The target is UPF0102 protein H0U67_09535, from bacteria: MSGKVLGDRGEEIAARHLEVQGWTILHRNFRVGHREIDLVVRRDEVVAFVEVKTRAGLGYGHPLEAVTRRKRREIQQVASTWLDRHGHPSDLYRFDAIAVLLPAGGPPVVEHVEDAWRVGF

The starting binder is a nanobody, numbered sequentially along its chain: EVQLVESGGGLVQPGGSLTLSCAASGFTYNIYLMAWYRQAPGKKRELVAGILRSGKISYMDSVKGRFTISRDNAKNSVYLQMNSLRAEDTAVYYCATLLISDDFIRYVWGQGTLVTVSS

Co-folded model of the target and the binder:
């Protein structure tokens, strides 16, 4: 399975997981130039900018590796543009990460790390 | 280290006015959203007013027309002009800001300033 097909499947699973948990998807793959945020979601007064990481097959490895300084800069630029266009002063904003593990047998495993930048990812 | 320092709280009679100020110190990051929250005893903290870097403003319904939020980006400061104060405005008022930088996105909260509206 190609990395693109795997990533697309992981993002769809993450989006569905978020919807079941009461989140509304505001944007998928919000782009500025060549940079994007995988999901922008809202629940109550909280808006989360979400990065989705997907791994296939084995259940080994850690799909939520620390976000590099370059990646954080890219996300910051896209999030700032999103906030300029769509932001609301009454909302609380944060960065979240979602790991999707797709084992060869069995259902997907989803781990949602809320406020991932605050906790050091 | 990042700190927010609120000032301007105090005791005022109903119908009076106060100006709250909040200054950010100890950092050089972009401040994207600045807001005032308040918390009365036994109640949840609630948004009073917020202002985005873009200039977009929101107020809670009960303060519209009486309170005015403004910001000075050069000084990293936010102000809340409170007019026609009522007893129900009594609370600890907190300044909050959203920092978005190359290294993080997070909220910083002040320690609060008490506003008491009483005869």
């Amino acid at each position: 399975m190609s990395g693109k097909v795997l990533g697309d499947r992981g993002e769809e699973i993450a989006a569905r997981h978020l919807e079941v948990q009461g989140w509304t998807i505001l944007h998928r793959n919000f782009r500025v130039g060549h940079r994007e945020i995988d999901l922008v979601v809202r629940r109550d007064e909280v808006v989360a900018f979400v990065e989705v990481k997907t791994r296939a097959g084995l259940g080994y490895g850690h799909p939520l590796e620390a976000v590099t300084r370059r990646k954080r800069r890219e996300i910051q630029q896209v999030a700032s543009t999103w906030l300029d266009r769509h932001g609301h002063p009454s909302d609380l904003y944060r960065f979240d990460a979602i790991a999707v593990l797709l084992p060869a047998g069995g259902p997907p495993v989803v781990e949602h790390v809320e406020d991932a930048w605050r906790v050091g990812f | 280290e990042v700190q927010l320092v609120e000032s301007g709280g105090g005791l005022v009679q109903p119908g009076g006015s106060l100006t709250l100020s909040c200054a950010a110190s100890g950092f050089t990051y972009n401040i994207y959203l600045m807001a005032w929250y308040r918390q009365a005893p036994g109640k949840k903290r609630e948004l009073v007013a917020g202002i985005l870097r873009s200039g977009k403003i929101s107020y809670m319904d009960s303060v519209k027309g009486r309170f005015t939020i403004s910001r000075d980006n050069a000084k990293n400061s936010v102000y809340l002009q409170m007019n026609s104060l009522r007893a129900e405005d009594t609370a600890v008022y907190y300044c909050a800001t959203l920092l978005i930088s190359d290294d993080f996105i997070r909220y910083v909260w002040g320690q609060g300033t008490l506003v008491t509206v009483s005869s």

All structures and outcomes here come from computational prediction, not from experiment.

## Trial 1: CDR1 and CDR3

Q: The starting binder, the first reference, has no reliable pose to read contacts from. What does changing its leucine 33 to phenylalanine and leucine 98 to aspartate do to affinity?

A: It reduces predicted affinity. The pose remains uncertain, so contacts cannot explain why.

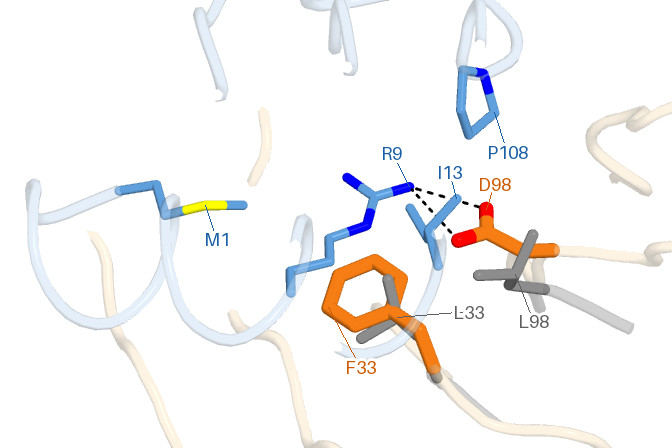
Leucine 33 to phenylalanine and leucine 98 to aspartate (old gray, new orange), with the old binder overlaid on the new pose near target Met1, Arg9, Ile13 and Pro108 (blue). Dashes in these pictures mark polar contacts in a single prediction; some don't hold up in repeat predictions, and the text doesn't count them.

## Trial 2: CDR3

Q: Binder Ile105 has no dependable contacts. Which binds more tightly, the isoleucine 105 to phenylalanine variant or the reference?

A: The variant is predicted to, and becomes the reference. Its ring rests against target Phe49, Tyr93, Arg94 and Phe95, a largely aromatic patch that probably anchors the loop.

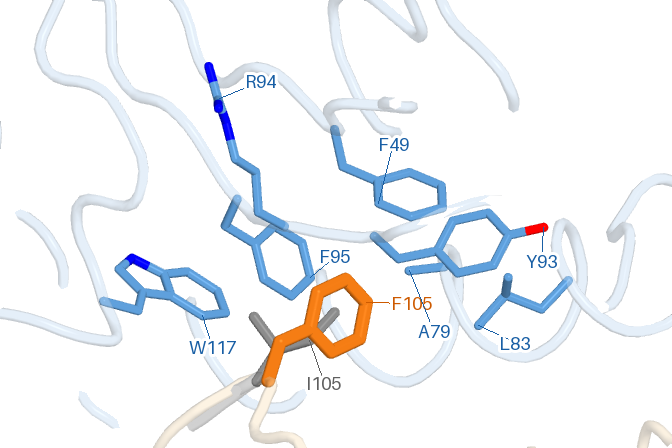
Isoleucine 105 to phenylalanine, near target Phe49, Tyr93 and Phe95.

## Trial 3: CDR2 and CDR3

Q: Binder Lys56 touches target Pro89 and hydrogen-bonds to Gly87's backbone, while binder Asp102 forms a salt bridge with target Arg73. Do lysine 56 to methionine and aspartate 102 to threonine reduce binding?

A: No, predicted binding holds, and the reference stays. Met56 lies against target His88 and Pro89, while Thr102 touches Arg73 and makes a backbone hydrogen bond to Gln76. These contacts may offset those lost.

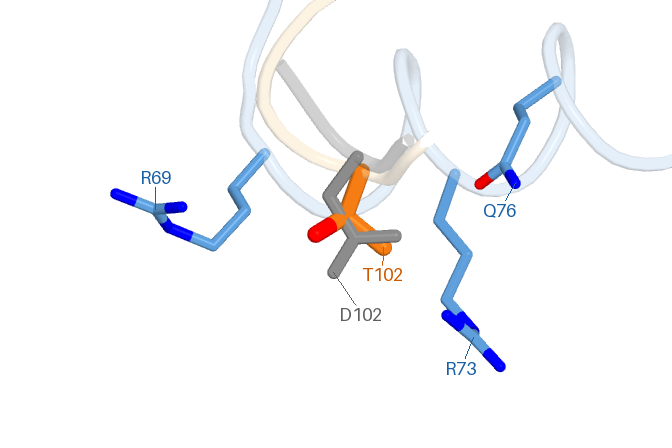
Aspartate 102 to threonine, near target Arg69, Arg73 and Gln76.

## Trial 4: CDR1 and CDR3

Q: Binder Leu33 sits against target Pro89, and binder Ser101 grazes target Gln76. Would binding be better or worse after leucine 33 to tryptophan and serine 101 to leucine?

A: Far worse, the prediction says, with no reliable pose. The added bulk may crowd the interface, but either edit could be responsible.

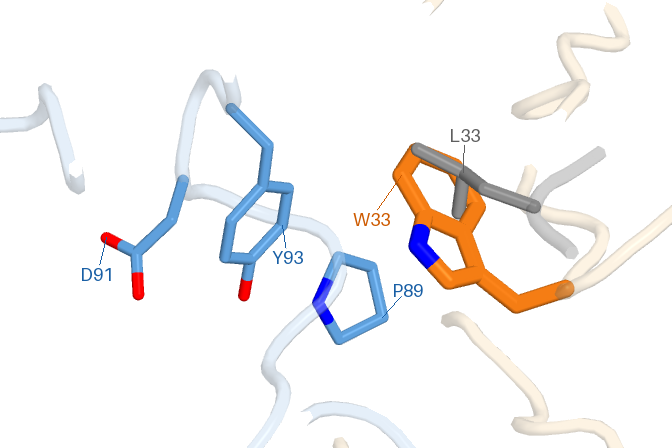
Leucine 33 to tryptophan, near target Pro89, Asp91 and Tyr93.

## Trial 5: CDR3

Q: Binder Asp102 pairs with target Arg73; binder Tyr107 touches target Leu92 and hydrogen-bonds to the Asp91 and Tyr93 backbones. Would one anticipate weaker binding from aspartate 102 to proline and tyrosine 107 to aspartate?

A: Yes, much weaker binding is predicted, and the pose becomes uncertain. Proline may distort the loop, or target Asp91 may repel the new aspartate.

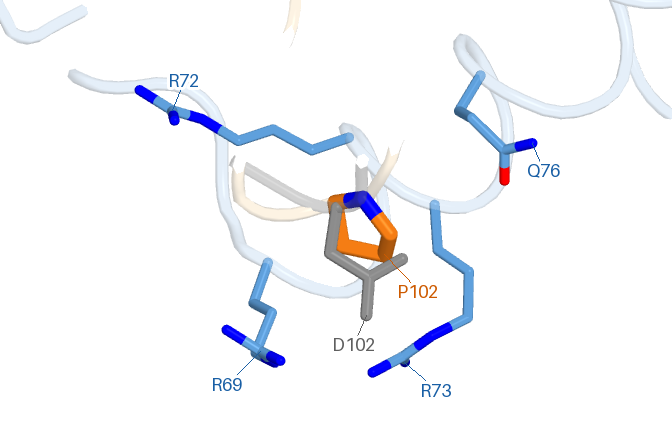
Aspartate 102 to proline, near target Arg72, Arg73 and Gln76.

## Trial 6: CDR2 and CDR3

Q: Binder Leu52 lies along target Gly87, His88 and Pro89, and binder Ser101 grazes target Gln76. Are leucine 52 to tyrosine and serine 101 to threonine predicted to strengthen binding?

A: No, modelled binding is weaker. No trustworthy pose emerges, leaving the cause open.

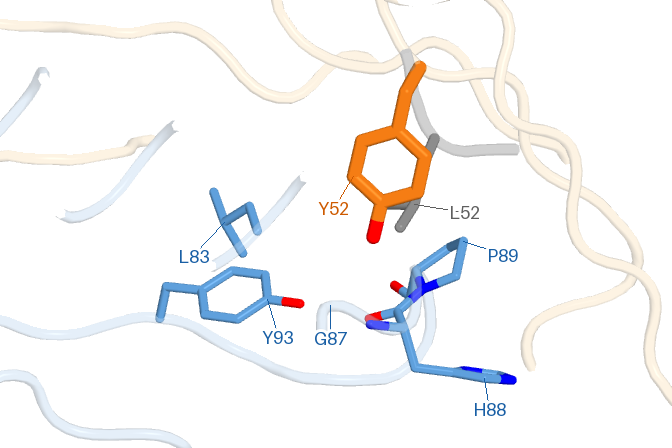
Leucine 52 to tyrosine, near target Gly87, His88 and Pro89.

## Trial 7: CDR3

Q: Binder Ser101 skims target Gln76, and binder Phe105 occupies the aromatic patch. What do serine 101 to glycine and phenylalanine 105 to leucine do to affinity?

A: They leave predicted affinity about the same, and the reference stays. Gly101's backbone hydrogen-bonds to target Gln76, and Leu105 meets target Leu83 and Phe95. Leucine may preserve enough hydrophobic contact, perhaps helped by the new bond.

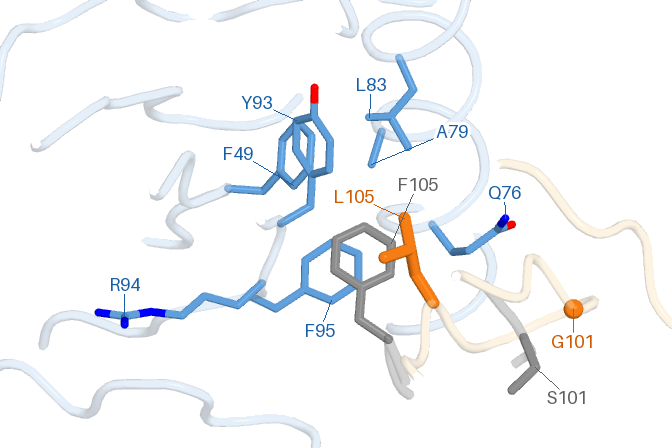
Serine 101 to glycine and phenylalanine 105 to leucine, near target Gln76, Leu83 and Phe95.

## Trial 8: CDR1 and CDR2

Q: Binder Tyr32 touches and hydrogen-bonds to target Ser80, while binder Ser54 scarcely reaches target Asp84. After tyrosine 32 to leucine and serine 54 to threonine, which binds more tightly, variant or reference?

A: The variant, by a large predicted margin, and it becomes the reference. Leu32 still touches target Ser80, and Thr54 rests against Asp84. Binder Phe105 gains target Gln76, Ala79 and Leu83 while losing Arg94. A smaller residue at 32 and an extra methyl at 54 may seat the binder better, though their effects cannot be separated.

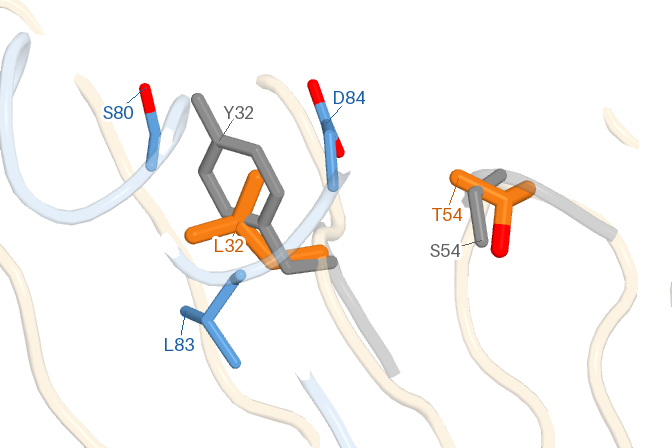
Tyrosine 32 to leucine and serine 54 to threonine, near target Ser80, Leu83 and Asp84.

## Trial 9: CDR3

Q: Binder Arg106 brushes target Val119 and Gly120; binder Tyr107 touches target Leu92 and Tyr93, hydrogen-bonding to the latter's backbone. Do arginine 106 to glycine and tyrosine 107 to serine reduce binding?

A: No, predicted binding increases, and this becomes the reference. Both new residues make only slight contact, but binder Leu98 gains target Leu83, and the backbones of binder Ser101 and Asp102 hydrogen-bond to target Trp117 and Arg72, respectively. Smaller side chains may let the loop settle closer.

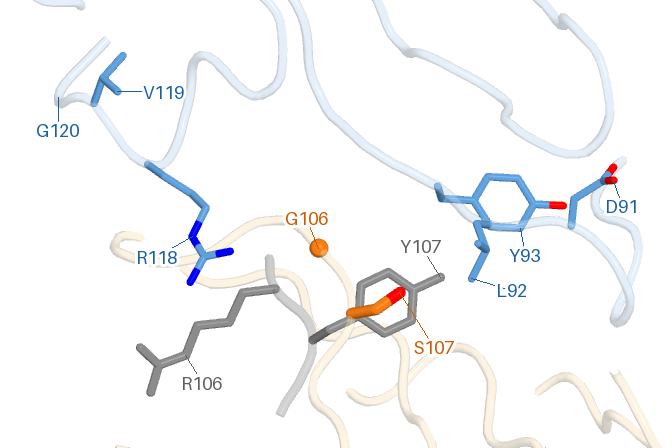
Arginine 106 to glycine and tyrosine 107 to serine, near target Leu92, Tyr93 and Val119.

## Trial 10: CDR2

Q: Binder Arg53 forms a salt bridge with target Asp84. Would binding be better or worse after arginine 53 to asparagine?

A: Far worse, as modelled, and the binder cannot be placed reliably. Asparagine is shorter and uncharged, so this lone edit suggests the salt bridge is important.

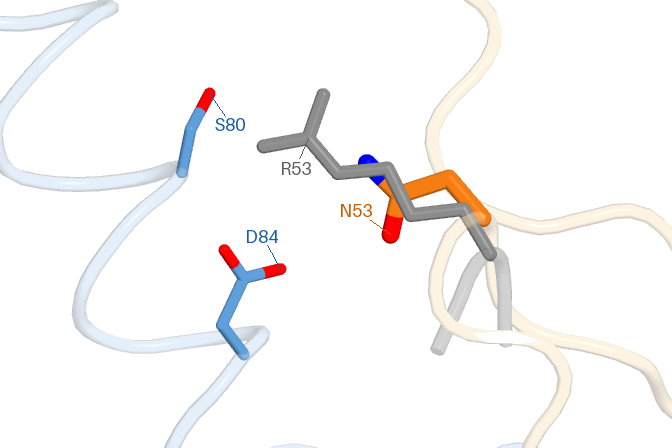
Arginine 53 to asparagine, near target Ser80 and Asp84.

## Trial 11: CDR2

Q: Binder Gly50 just reaches target Pro89. Would one anticipate weaker binding from glycine 50 to arginine?

A: Yes, far weaker binding is predicted, without a dependable pose. There is probably no room for a long, charged side chain here.

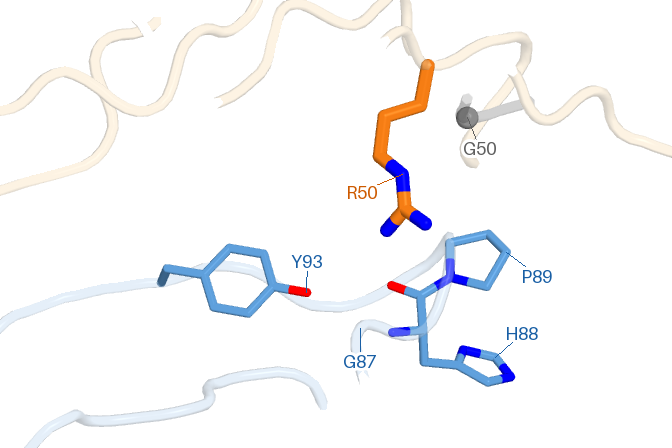
Glycine 50 to arginine, near target His88, Pro89 and Tyr93.

## Trial 12: CDR2 and CDR3

Q: Binder Leu52 touches target Gly87 and Pro89; binder Asp102 hydrogen-bonds to target Arg72, Gln76 and Trp117. Are leucine 52 to phenylalanine and aspartate 102 to leucine predicted to strengthen binding?

A: No, computed binding is far weaker. Phe52 adds target His88 and Tyr93, while Leu102 touches target Arg73 but keeps only the backbone bond to Arg72. Binder Leu33 loses target Tyr93, and binder Ser101 loses target Trp117. The extra packing apparently fails to repay these losses.

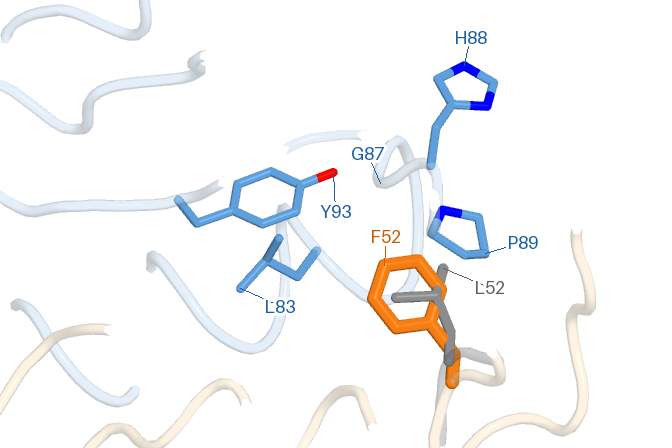
Leucine 52 to phenylalanine, near target Gly87, His88, Pro89 and Tyr93.

## Trial 13: CDR2 and CDR3

Q: Binder Gly50 grazes target Pro89, and binder Asp103 brushes target Arg72 and Trp117. What do glycine 50 to leucine and aspartate 103 to tyrosine do to affinity?

A: They sharply reduce predicted affinity and leave the pose unresolved. Crowding at 50 would fit the arginine result, though the tyrosine may contribute.

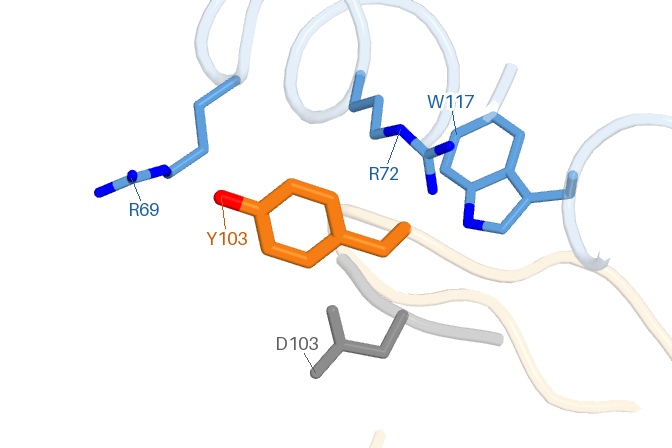
Aspartate 103 to tyrosine, overlaid on the reference pose near target Arg69, Arg72 and Trp117.

## Trial 14: CDR2 and CDR3

Q: Binder Thr54 and Ile100 touch target Asp84 and Gln76, respectively. After threonine 54 to arginine and isoleucine 100 to tyrosine, which binds more tightly, variant or reference?

A: The reference, by a wide predicted margin. Arg54 gains a salt bridge with target Asp84, and Tyr100 meets Ser80, but binder Ser101 and Asp102 lose hydrogen bonds. The bulky tyrosine may displace their loop.

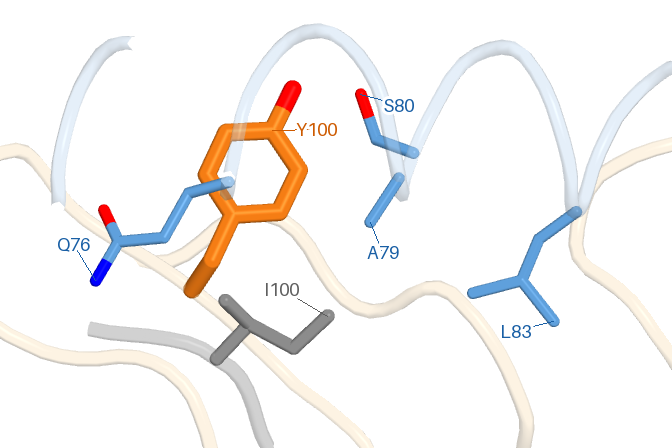
Isoleucine 100 to tyrosine, near target Gln76, Ala79 and Ser80.

## Trial 15: CDR3

Q: Binder Ile100 touches target Gln76; binder Phe105 contacts target Phe49, Ala79, Arg94, Phe95 and Trp117. Do isoleucine 100 to tyrosine and phenylalanine 105 to isoleucine reduce binding?

A: Yes, predicted binding falls. Tyr100 keeps target Gln76, but Ile105 reaches only Gln76 and Phe95. Binder Asp102 again loses its bonds to target Arg72 and Gln76. A shifted loop and a poorly filled patch may both contribute.

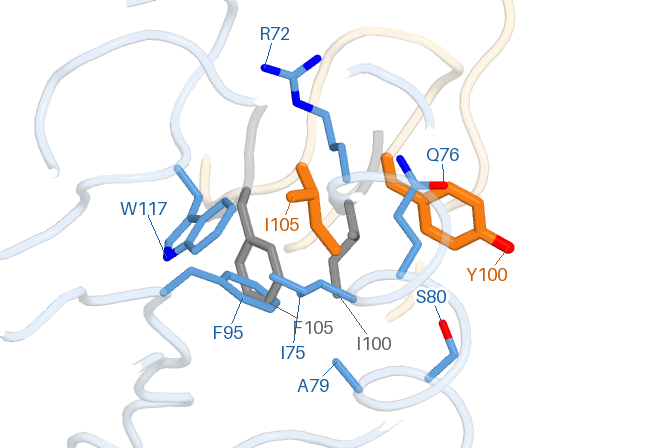
Isoleucine 100 to tyrosine and phenylalanine 105 to isoleucine, near target Gln76, Phe95 and Trp117.

## Trial 16: CDR1 and CDR2

Q: Binder Leu32 touches target Ser80 and Leu83; binder Leu52 touches target Gly87 and Pro89. Would binding be better or worse after leucine 32 to proline and leucine 52 to tyrosine?

A: It is expected to be far worse. Pro32 keeps only target Leu83. Tyr52 hydrogen-bonds to the target's Gly87 and His88 backbones, but binder Arg53 and Thr54 lose target Asp84. Losing that salt bridge probably outweighs the gains.

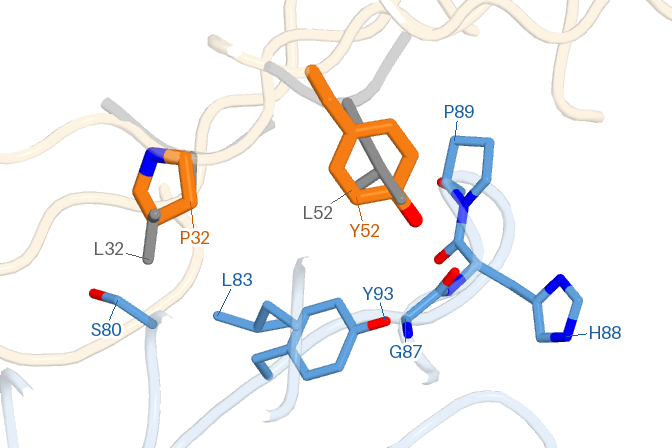
Leucine 32 to proline and leucine 52 to tyrosine, near target Ser80, Leu83, Gly87 and His88.

## Trial 17: CDR2 and CDR3

Q: Binder Ser58 rests against target Pro89, and binder Gly106 skims target Tyr93. Would one anticipate weaker binding from serine 58 to arginine and glycine 106 to threonine?

A: Yes, much weaker binding is predicted, with no settled pose. Arginine may crowd target Pro89, or threonine may restrict the loop.

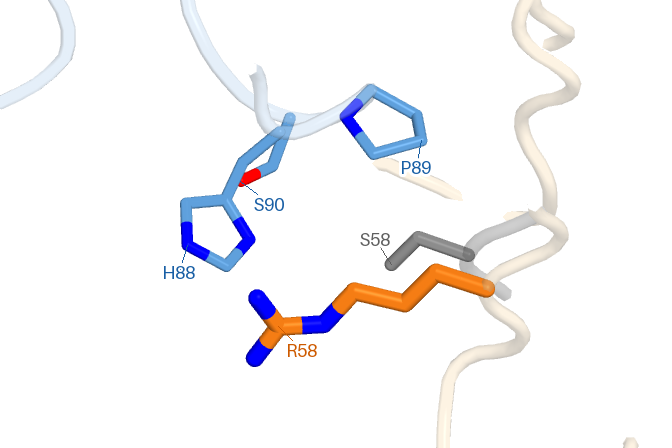
Serine 58 to arginine, near target His88, Pro89 and Ser90.

## What the predictions favor

The best design comes from trial 9 and ranks far above the start. It carries tyrosine 32 to leucine, serine 54 to threonine, isoleucine 105 to phenylalanine, arginine 106 to glycine and tyrosine 107 to serine.

Its sequence is: EVQLVESGGGLVQPGGSLTLSCAASGFTYNILLMAWYRQAPGKKRELVAGILRTGKISYMDSVKGRFTISRDNAKNSVYLQMNSLRAEDTAVYYCATLLISDDFFGSVWGQGTLVTVSS

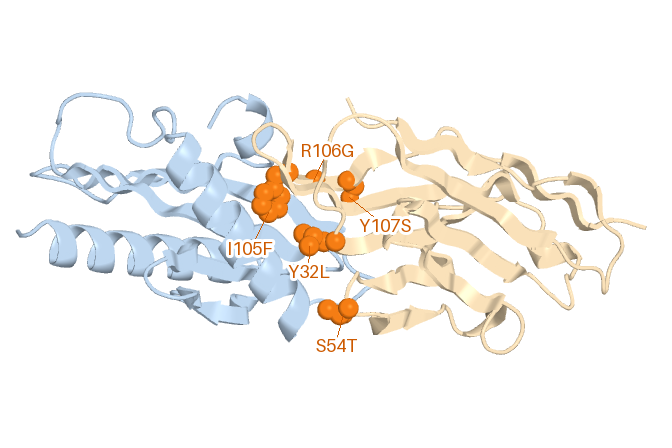
The final complex, with the target pale blue, the binder pale orange and side chains that differ from the start as orange spheres.

Single edits give the clearest guidance. The predictions favor binder Phe105 against target Phe49 and Phe95, a positive Arg53 opposite target Asp84, and a tiny Gly50 beside target Pro89. At 105, leucine is tolerated in one pairing, while isoleucine does less well than phenylalanine.

Paired edits suggest, less firmly, a medium hydrophobic residue at binder position 32, threonine at 54, and small residues at 106 and 107. They also favor keeping binder Leu33, Leu52 and Ser58 around target Pro89, and the hydrogen bonds from binder Ser101 and Asp102 to target Arg72, Gln76 and Trp117.

The predictions disfavor variants with larger residues at binder positions 50 or 58, aromatics at 33, 52 or 100, or proline at 32 or 102. Added contacts appear a poor trade when they cost the Arg53 salt bridge or the CDR3 hydrogen bonds.